# Nanobody substitutions at the surface of ribosomal protein bS16

The target, small ribosomal subunit protein bS16 from Similichlamydia: MALKIRLRQQGQRNRKVYRFVVADARCPREGRYIECLGWYNPFAVGSQLEFVLSEEKTLYWLEKGAQPTESFLNFLNKSAPAAVQLLEARRSLRARKRKEERRRSATRRKAGA

The starting binder, a 125-residue nanobody: QVQLVESGGGSVQAGGSLRLSCAASGTISSIDRMGWFRQAPGKEREGVAALKVRTGRTYYADSVKGRFTVSLDNAKNTVYLQMNSLKPEDTALYYCAALVVSYGDDDDVTMTMYWGQGTQVTVSA

This is the structural model for those sequences.
Amino acid sequence: MALKIRLRQQGQRNRKVYRFVVADARCPREGRYIECLGWYNPFAVGSQLEFVLSEEKTLYWLEKGAQPTESFLNFLNKSAPAAVQLLEARRSLRARKRKEERRRSATRRKAGA
Amino acid sequence: QVQLVESGGGSVQAGGSLRLSCAASGTISSIDRMGWFRQAPGKEREGVAALKVRTGRTYYADSVKGRFTVSLDNAKNTVYLQMNSLKPEDTALYYCAALVVSYGDDDDVTMTMYWGQGTQVTVSA
């Protein structure tokens, strides 16, 4: 899979913004991404939001095999621990379901012997 | 690889003033923003004031606007926070911070926050 989730700078020189985007690594870089997941300002002051992230869209693309870059992983670990917990909970549930399917398959094979 | 050294904290009565300083050293050419955060006991750290290094544009929390002034001495790579008309609610551990932004080949942006050790500001009623 060539899909990535990365942090990307957009905008003019004096008003640059940093966005979380899903992009195909094979496409030309400039101006092209598949979807915007949100934005990030680690230097927010007062009532400004530090970030906005669509957790639902993020999980959707991670399930599609999108590979988070180091920048995106660093953001998640530092600024969005609730999103990390949500993503881990969904991974654990899928892992349990796979383990149960293997256990049922193994039990069925034994009984059929 | 950025080091930040803070100074200027202390105790003052309400209505008083303090000036905090933060000297930056190391690989400082990539610093995008500098500024000040604070954390009072039992509260989350909050951004107080920030300065965009390239343009000099400043940003303030509403709670300090008009009372605090952030500035930068480019020659000394030192950011200042002038705190006037201090209130007991301003009591906190104040941290200098620097945001370093690096650009990768894949349009990926790496952001690293560097922090000072913190300097205590205490405002008595």

In the starting model, the target's loop residue F43 sat among binder residues R33, F37, A50, A97, L99 and M113. The binder's CDR3 ran along the target strand from K4 to Q9 and reached across to T69 and S71, while CDR2 lay beside target R13. Numbering is sequential along each chain and follows no antibody scheme.

All structures and binding effects described here were predicted by computation, and none was measured. Each round was built on the running best and compared with it, and substitutions were carried forward only where stated.

## CDR3 and its surroundings

Round 1 made G104→M in CDR3, where the glycine had no lasting contact with the target. The result was a large predicted loss, and the complex could not be modelled with confidence. Contacts do not explain this, though the loop may need a backbone shape that glycine adopts easily.

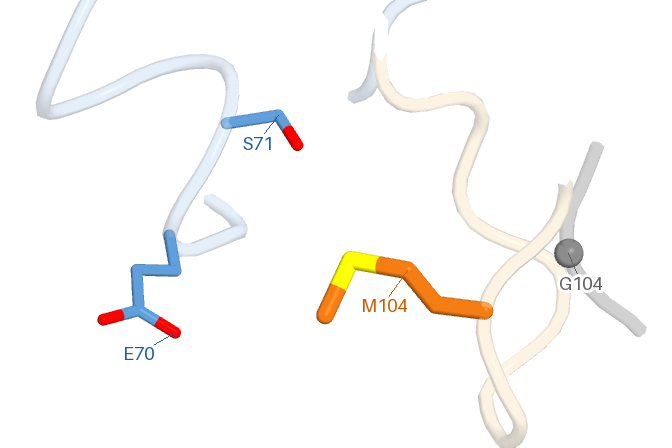
Binder G104→M near target E70 and S71, with the old side chain gray, the new one orange and target residues blue. The close-ups each come from a single predicted structure, whose polar contacts are dashed; the description keeps to bonds found in a majority of the models.

Round 2 combined T55→L in CDR2 with D107→E in CDR3. The threonine had grazed target N14, and the aspartate had rested against target R29. The pair ranked worse and gave no reliable binding arrangement, so neither substitution could be singled out.

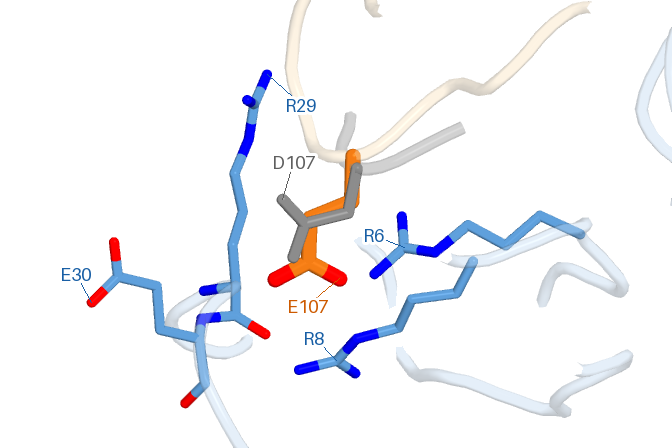
Binder D107→E, overlaid on the earlier design's pose, with target R6, R8, R29 and E30.

Round 3 tried M111→P, at a CDR3 methionine lying against target L7, Y18, Y40 and P42. This was predicted to be advantageous and became the running best. Proline kept all of those partners except P42. Elsewhere, binder V109 stopped packing against target L7, and one close pairing of positive charges (binder R54, target R13) gave way to another (binder K52, target K16). The ring may have stiffened the loop in its bound shape while still covering the hydrophobic patch.

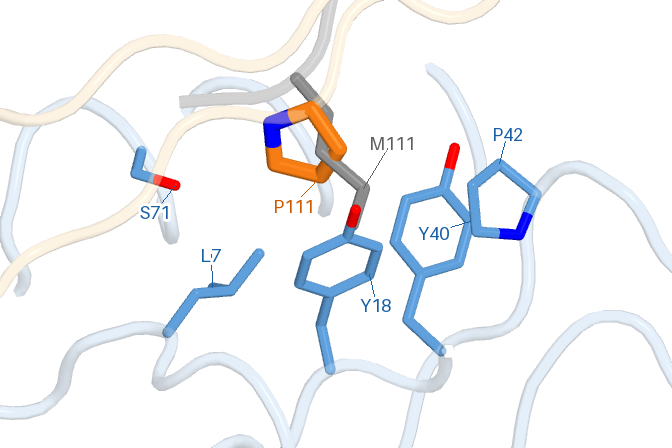
Binder M111→P with target L7, Y18, Y40, P42 and S71.

## The target loops around F43 and N14

Round 4 introduced G35→S in CDR1, where the glycine just reached target F43. It was predicted to be severely damaging. No dependable pose emerged, plausibly because even a small side chain took space needed by the phenyl ring.

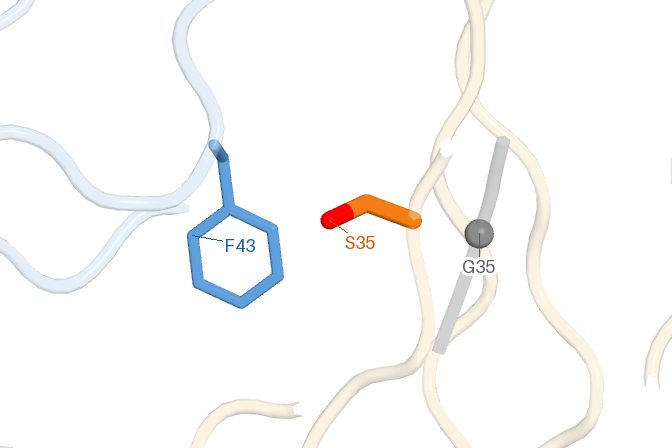
Binder G35→S beside target F43.

In round 5, K52→Y replaced the CDR2 lysine lying near target K16. The variant ranked better and was carried forward. Tyrosine lay against target N14 and K16 and hydrogen-bonded to the backbone of both. Binder D32 gained a salt bridge to target K16, while binder Y59 bonded to the backbone of target F43 and met V45, although binder V109 lost target R8 and Q9. Relief of charge repulsion and the new aromatic packing probably both contributed.

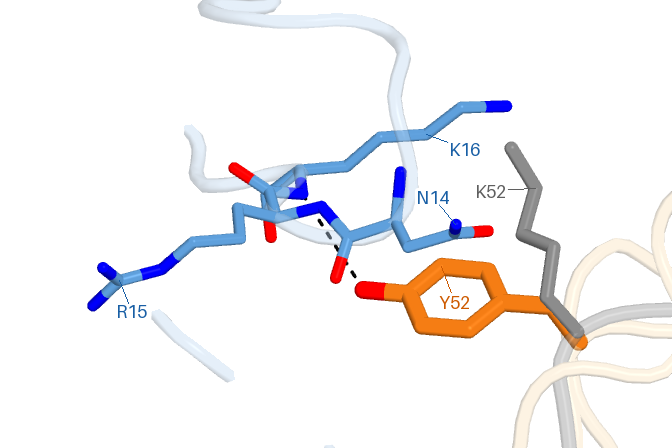
Binder K52→Y with target N14, R15 and K16.

Round 6 made L99→P, at a CDR3 leucine seated on target P42 and F43. It ranked far worse. Proline kept both contacts, and binder R54 and V101 picked up target R13 and Y18 respectively, but binder A97 came away from F43. Proline lacks a backbone NH and may have distorted the strand supporting the pocket.

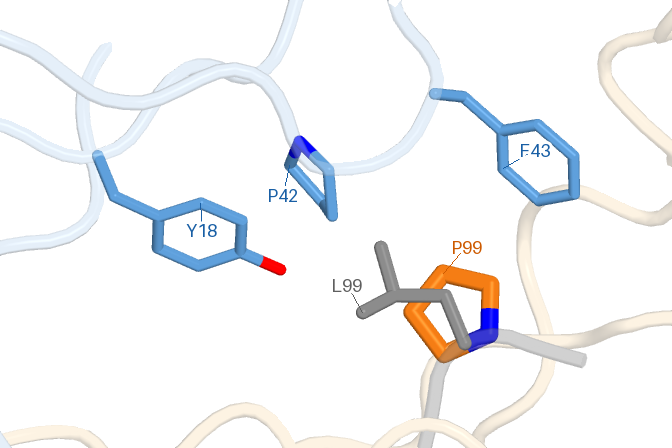
Binder L99→P with target Y18, P42 and F43.

Round 7 tested G35→E, again at the glycine bordering target F43. A large predicted loss followed, with no trustworthy placement of the binder. As with serine, crowding was the likely cause, perhaps compounded by burying a charge.

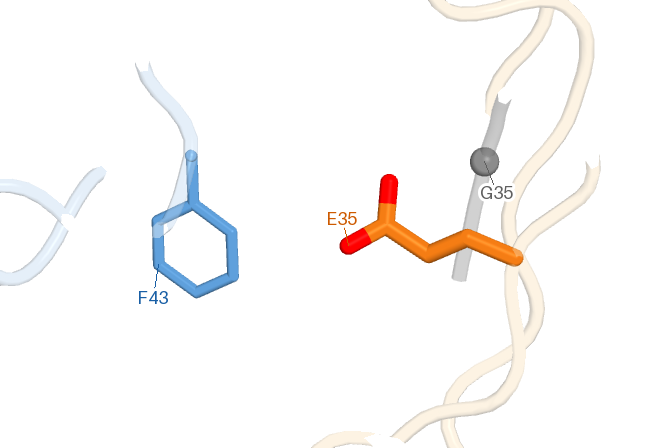
Binder G35→E beside target F43.

Round 8 paired Y52→N with R57→T in CDR2. The tyrosine had held target N14 and K16, and the arginine had leaned on N14. Together they were expected to hurt. Threonine still met N14, but asparagine only brushed target R13 and N14, and binder Y59 lost target F43 and V45. The contacts suggested that the missing ring mattered more, though it was not tested alone.

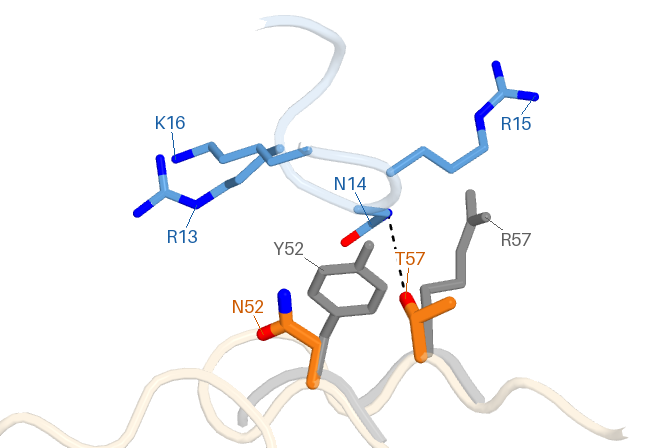
Binder Y52→N and R57→T with target R13, N14, R15 and K16.

Round 9 brought T55→D and, in CDR3, A98→R. By then the threonine was hydrogen-bonded to target N14, while the alanine skimmed target F43. The pair was predicted to be tolerated, with no real change. Aspartate kept only a faint touch on N14 and arginine found no stable partner, suggesting that this hydrogen bond was dispensable.

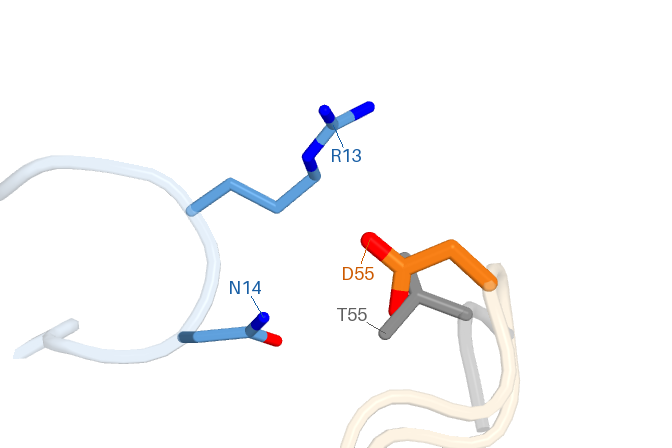
Binder T55→D with target R13 and N14.

Round 10 joined Y52→A, at the tyrosine on target N14 and K16, with D106→S in CDR3. The aspartate had formed a salt bridge with target K4 and a backbone hydrogen bond to R6. This combination was predicted to be harmful. Alanine made no steady contact, and serine kept only the backbone bond. Binder Y59 again lost its partners, and V109 traded its backbone bond with target L7 for packing on L7 and R8. Either substitution could have contributed, though the pattern echoed the earlier removal of the tyrosine.

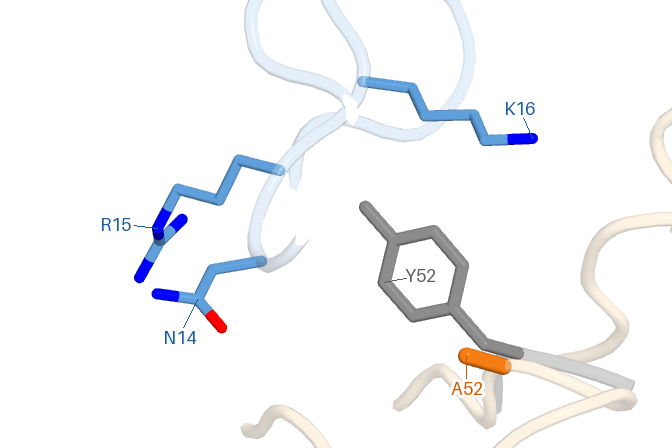
Binder Y52→A with target N14, R15 and K16.

## The K4–Q9 strand and the edges of the site

Round 11 combined R57→T, at the arginine on target N14, with D106→Y, at the aspartate paired with target K4. The design ranked about the same. Threonine hydrogen-bonded to N14, while tyrosine kept the backbone bond to target R6 and reached R29. Added packing by binder Y103 and V109 may have offset the loss of the salt bridge and of binder D108's bonds to target L7 and T69.

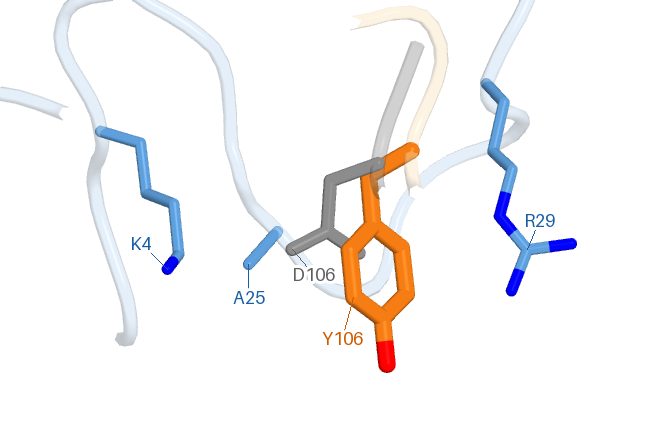
Binder D106→Y with target K4, A25 and R29.

Round 12 made R54→H and V109→L. The CDR2 arginine no longer had a steady partner, whereas the CDR3 valine touched target Y18 and bonded through its backbone to L7 and S71. There was no clear predicted gain or loss. Histidine grazed target R13, and leucine spread over target L7, R8, Q9 and Y18. Hydrogen bonds to target R6 and L7 disappeared, possibly cancelling the benefit of the wider packing.

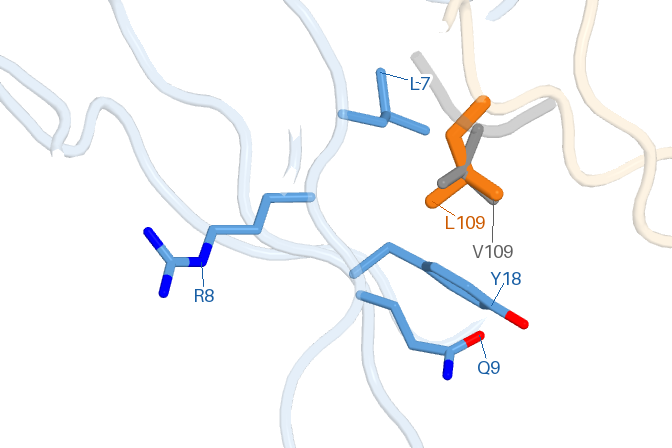
Binder V109→L with target L7, R8, Q9 and Y18.

Round 13 put R57→T together with A98→L, at residues that had respectively rested on target N14 and skimmed F43. These were predicted to be harmless but no help. Threonine again bonded to N14, and binder V109 lost its bond to target S71. Leucine engaged F43 no more than alanine had, so this side chain probably pointed away from the ring.

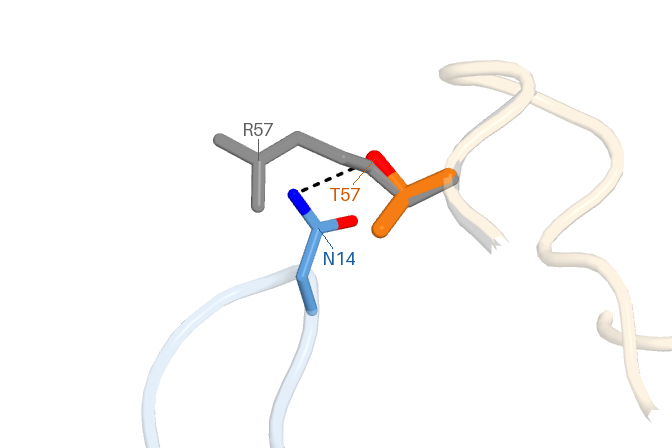
Binder R57→T beside target N14.

Round 14 tried D106→Q alone, at the aspartate linked to target K4 and R6. The ranking hardly moved. Glutamine made only glancing contacts with target K4, R6, A25 and P28, and binder D108 loosened its hold on the strand as V109 packed more widely. The salt bridge therefore seemed inessential.

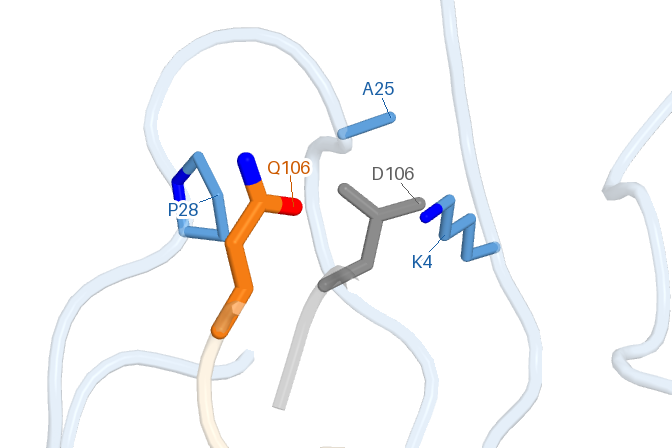
Binder D106→Q with target K4, A25 and P28.

In round 15, R33→P replaced a CDR1 arginine flanking target F43. It was predicted to be tolerated, without improvement. Proline still met F43, suggesting that this contact needed no positive charge. The binder's D32 salt bridge and Y59's earlier contacts went, perhaps balanced by new packing on target R15 and K16.

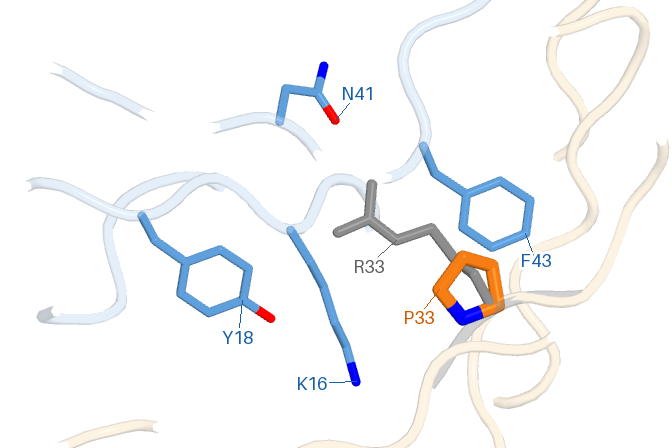
Binder R33→P with target K16, Y18, N41 and F43.

Round 16 made V109→I, at the valine contacting target L7, Y18 and S71. This was expected neither to help nor to hurt. Isoleucine added target R8 and Q9 but lacked the backbone bond to L7, apparently much the same trade as with leucine.

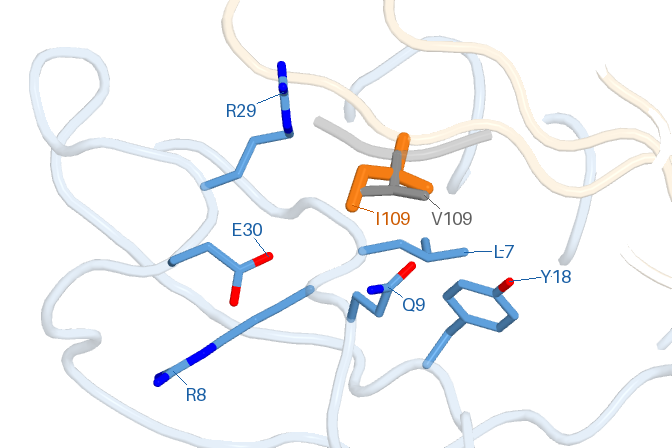
Binder V109→I with target L7, R8, Q9, Y18, R29 and E30.

Round 17 paired D107→G with T110→L in CDR3. The aspartate by then only brushed target R6, L7 and R29, and the threonine sat on target S71. The outcome was a predicted gain, and both were kept. Glycine retained the light contacts, while leucine covered both E70 and S71 on the target helix. Binder D106 and V109 gained packing, though D108 came off target R6. Extra helix coverage or an easier turn at glycine could explain the result, but the two were not separated.

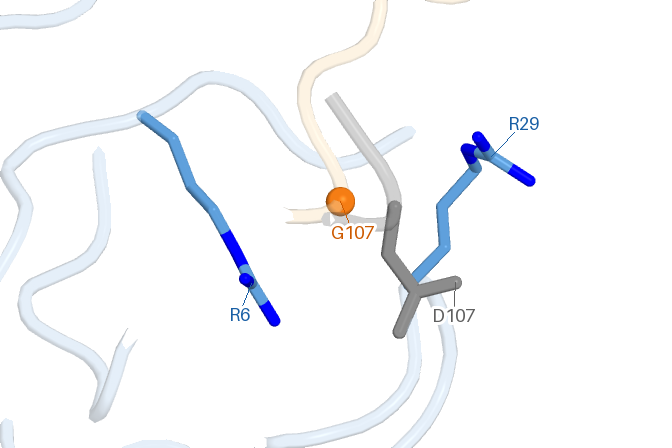
Binder D107→G with target R6 and R29.

## The whole interface

The overall best design carried K52→Y, D107→G, T110→L and M111→P. It ranked far better than the start, and its interface was predicted with confidence.

Its sequence: QVQLVESGGGSVQAGGSLRLSCAASGTISSIDRMGWFRQAPGKEREGVAALYVRTGRTYYADSVKGRFTVSLDNAKNTVYLQMNSLKPEDTALYYCAALVVSYGDDGDVLPTMYWGQGTQVTVSA

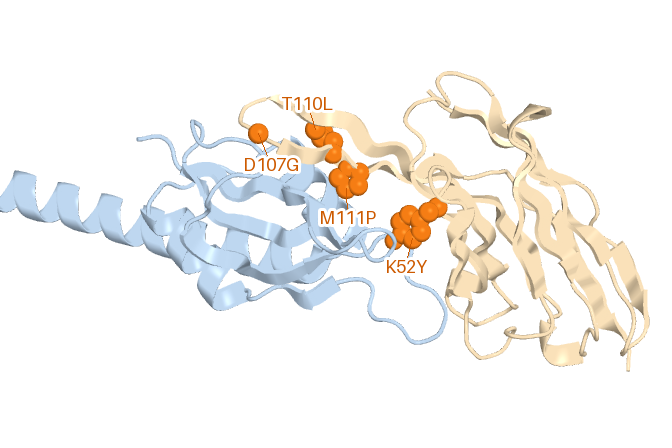
The final complex, with the target pale blue, the binder pale orange and side chains that differ from the start as orange spheres.

The predictions favored a snug, largely hydrophobic pocket for target P42 and F43, built from binder residues 33, F37, A50, A97, L99 and M113, with glycine at 35. Beside target N14 and K16, they favored tyrosine at binder position 52, supported by D32 opposite K16 and by Y59 on the F43 loop.

In CDR3, the best model used D108 and the V109 backbone to hydrogen-bond with target L7 and S71, and proline at 111 to cover target L7, Y18 and Y40. Glycine at 107 and leucine at 110 were favored as a pair. Valine, leucine and isoleucine all fitted at 109, and binder positions 33, 54, 55, 57, 98 and 106 each accepted some change.

The predictions argued against adding a side chain at binder G35, placing methionine at 104 or proline at 99, and combining leucine at 55 with glutamate at 107. They also disfavored lysine at 52, next to the target's basic loop, and both paired variants that gave that position a small side chain.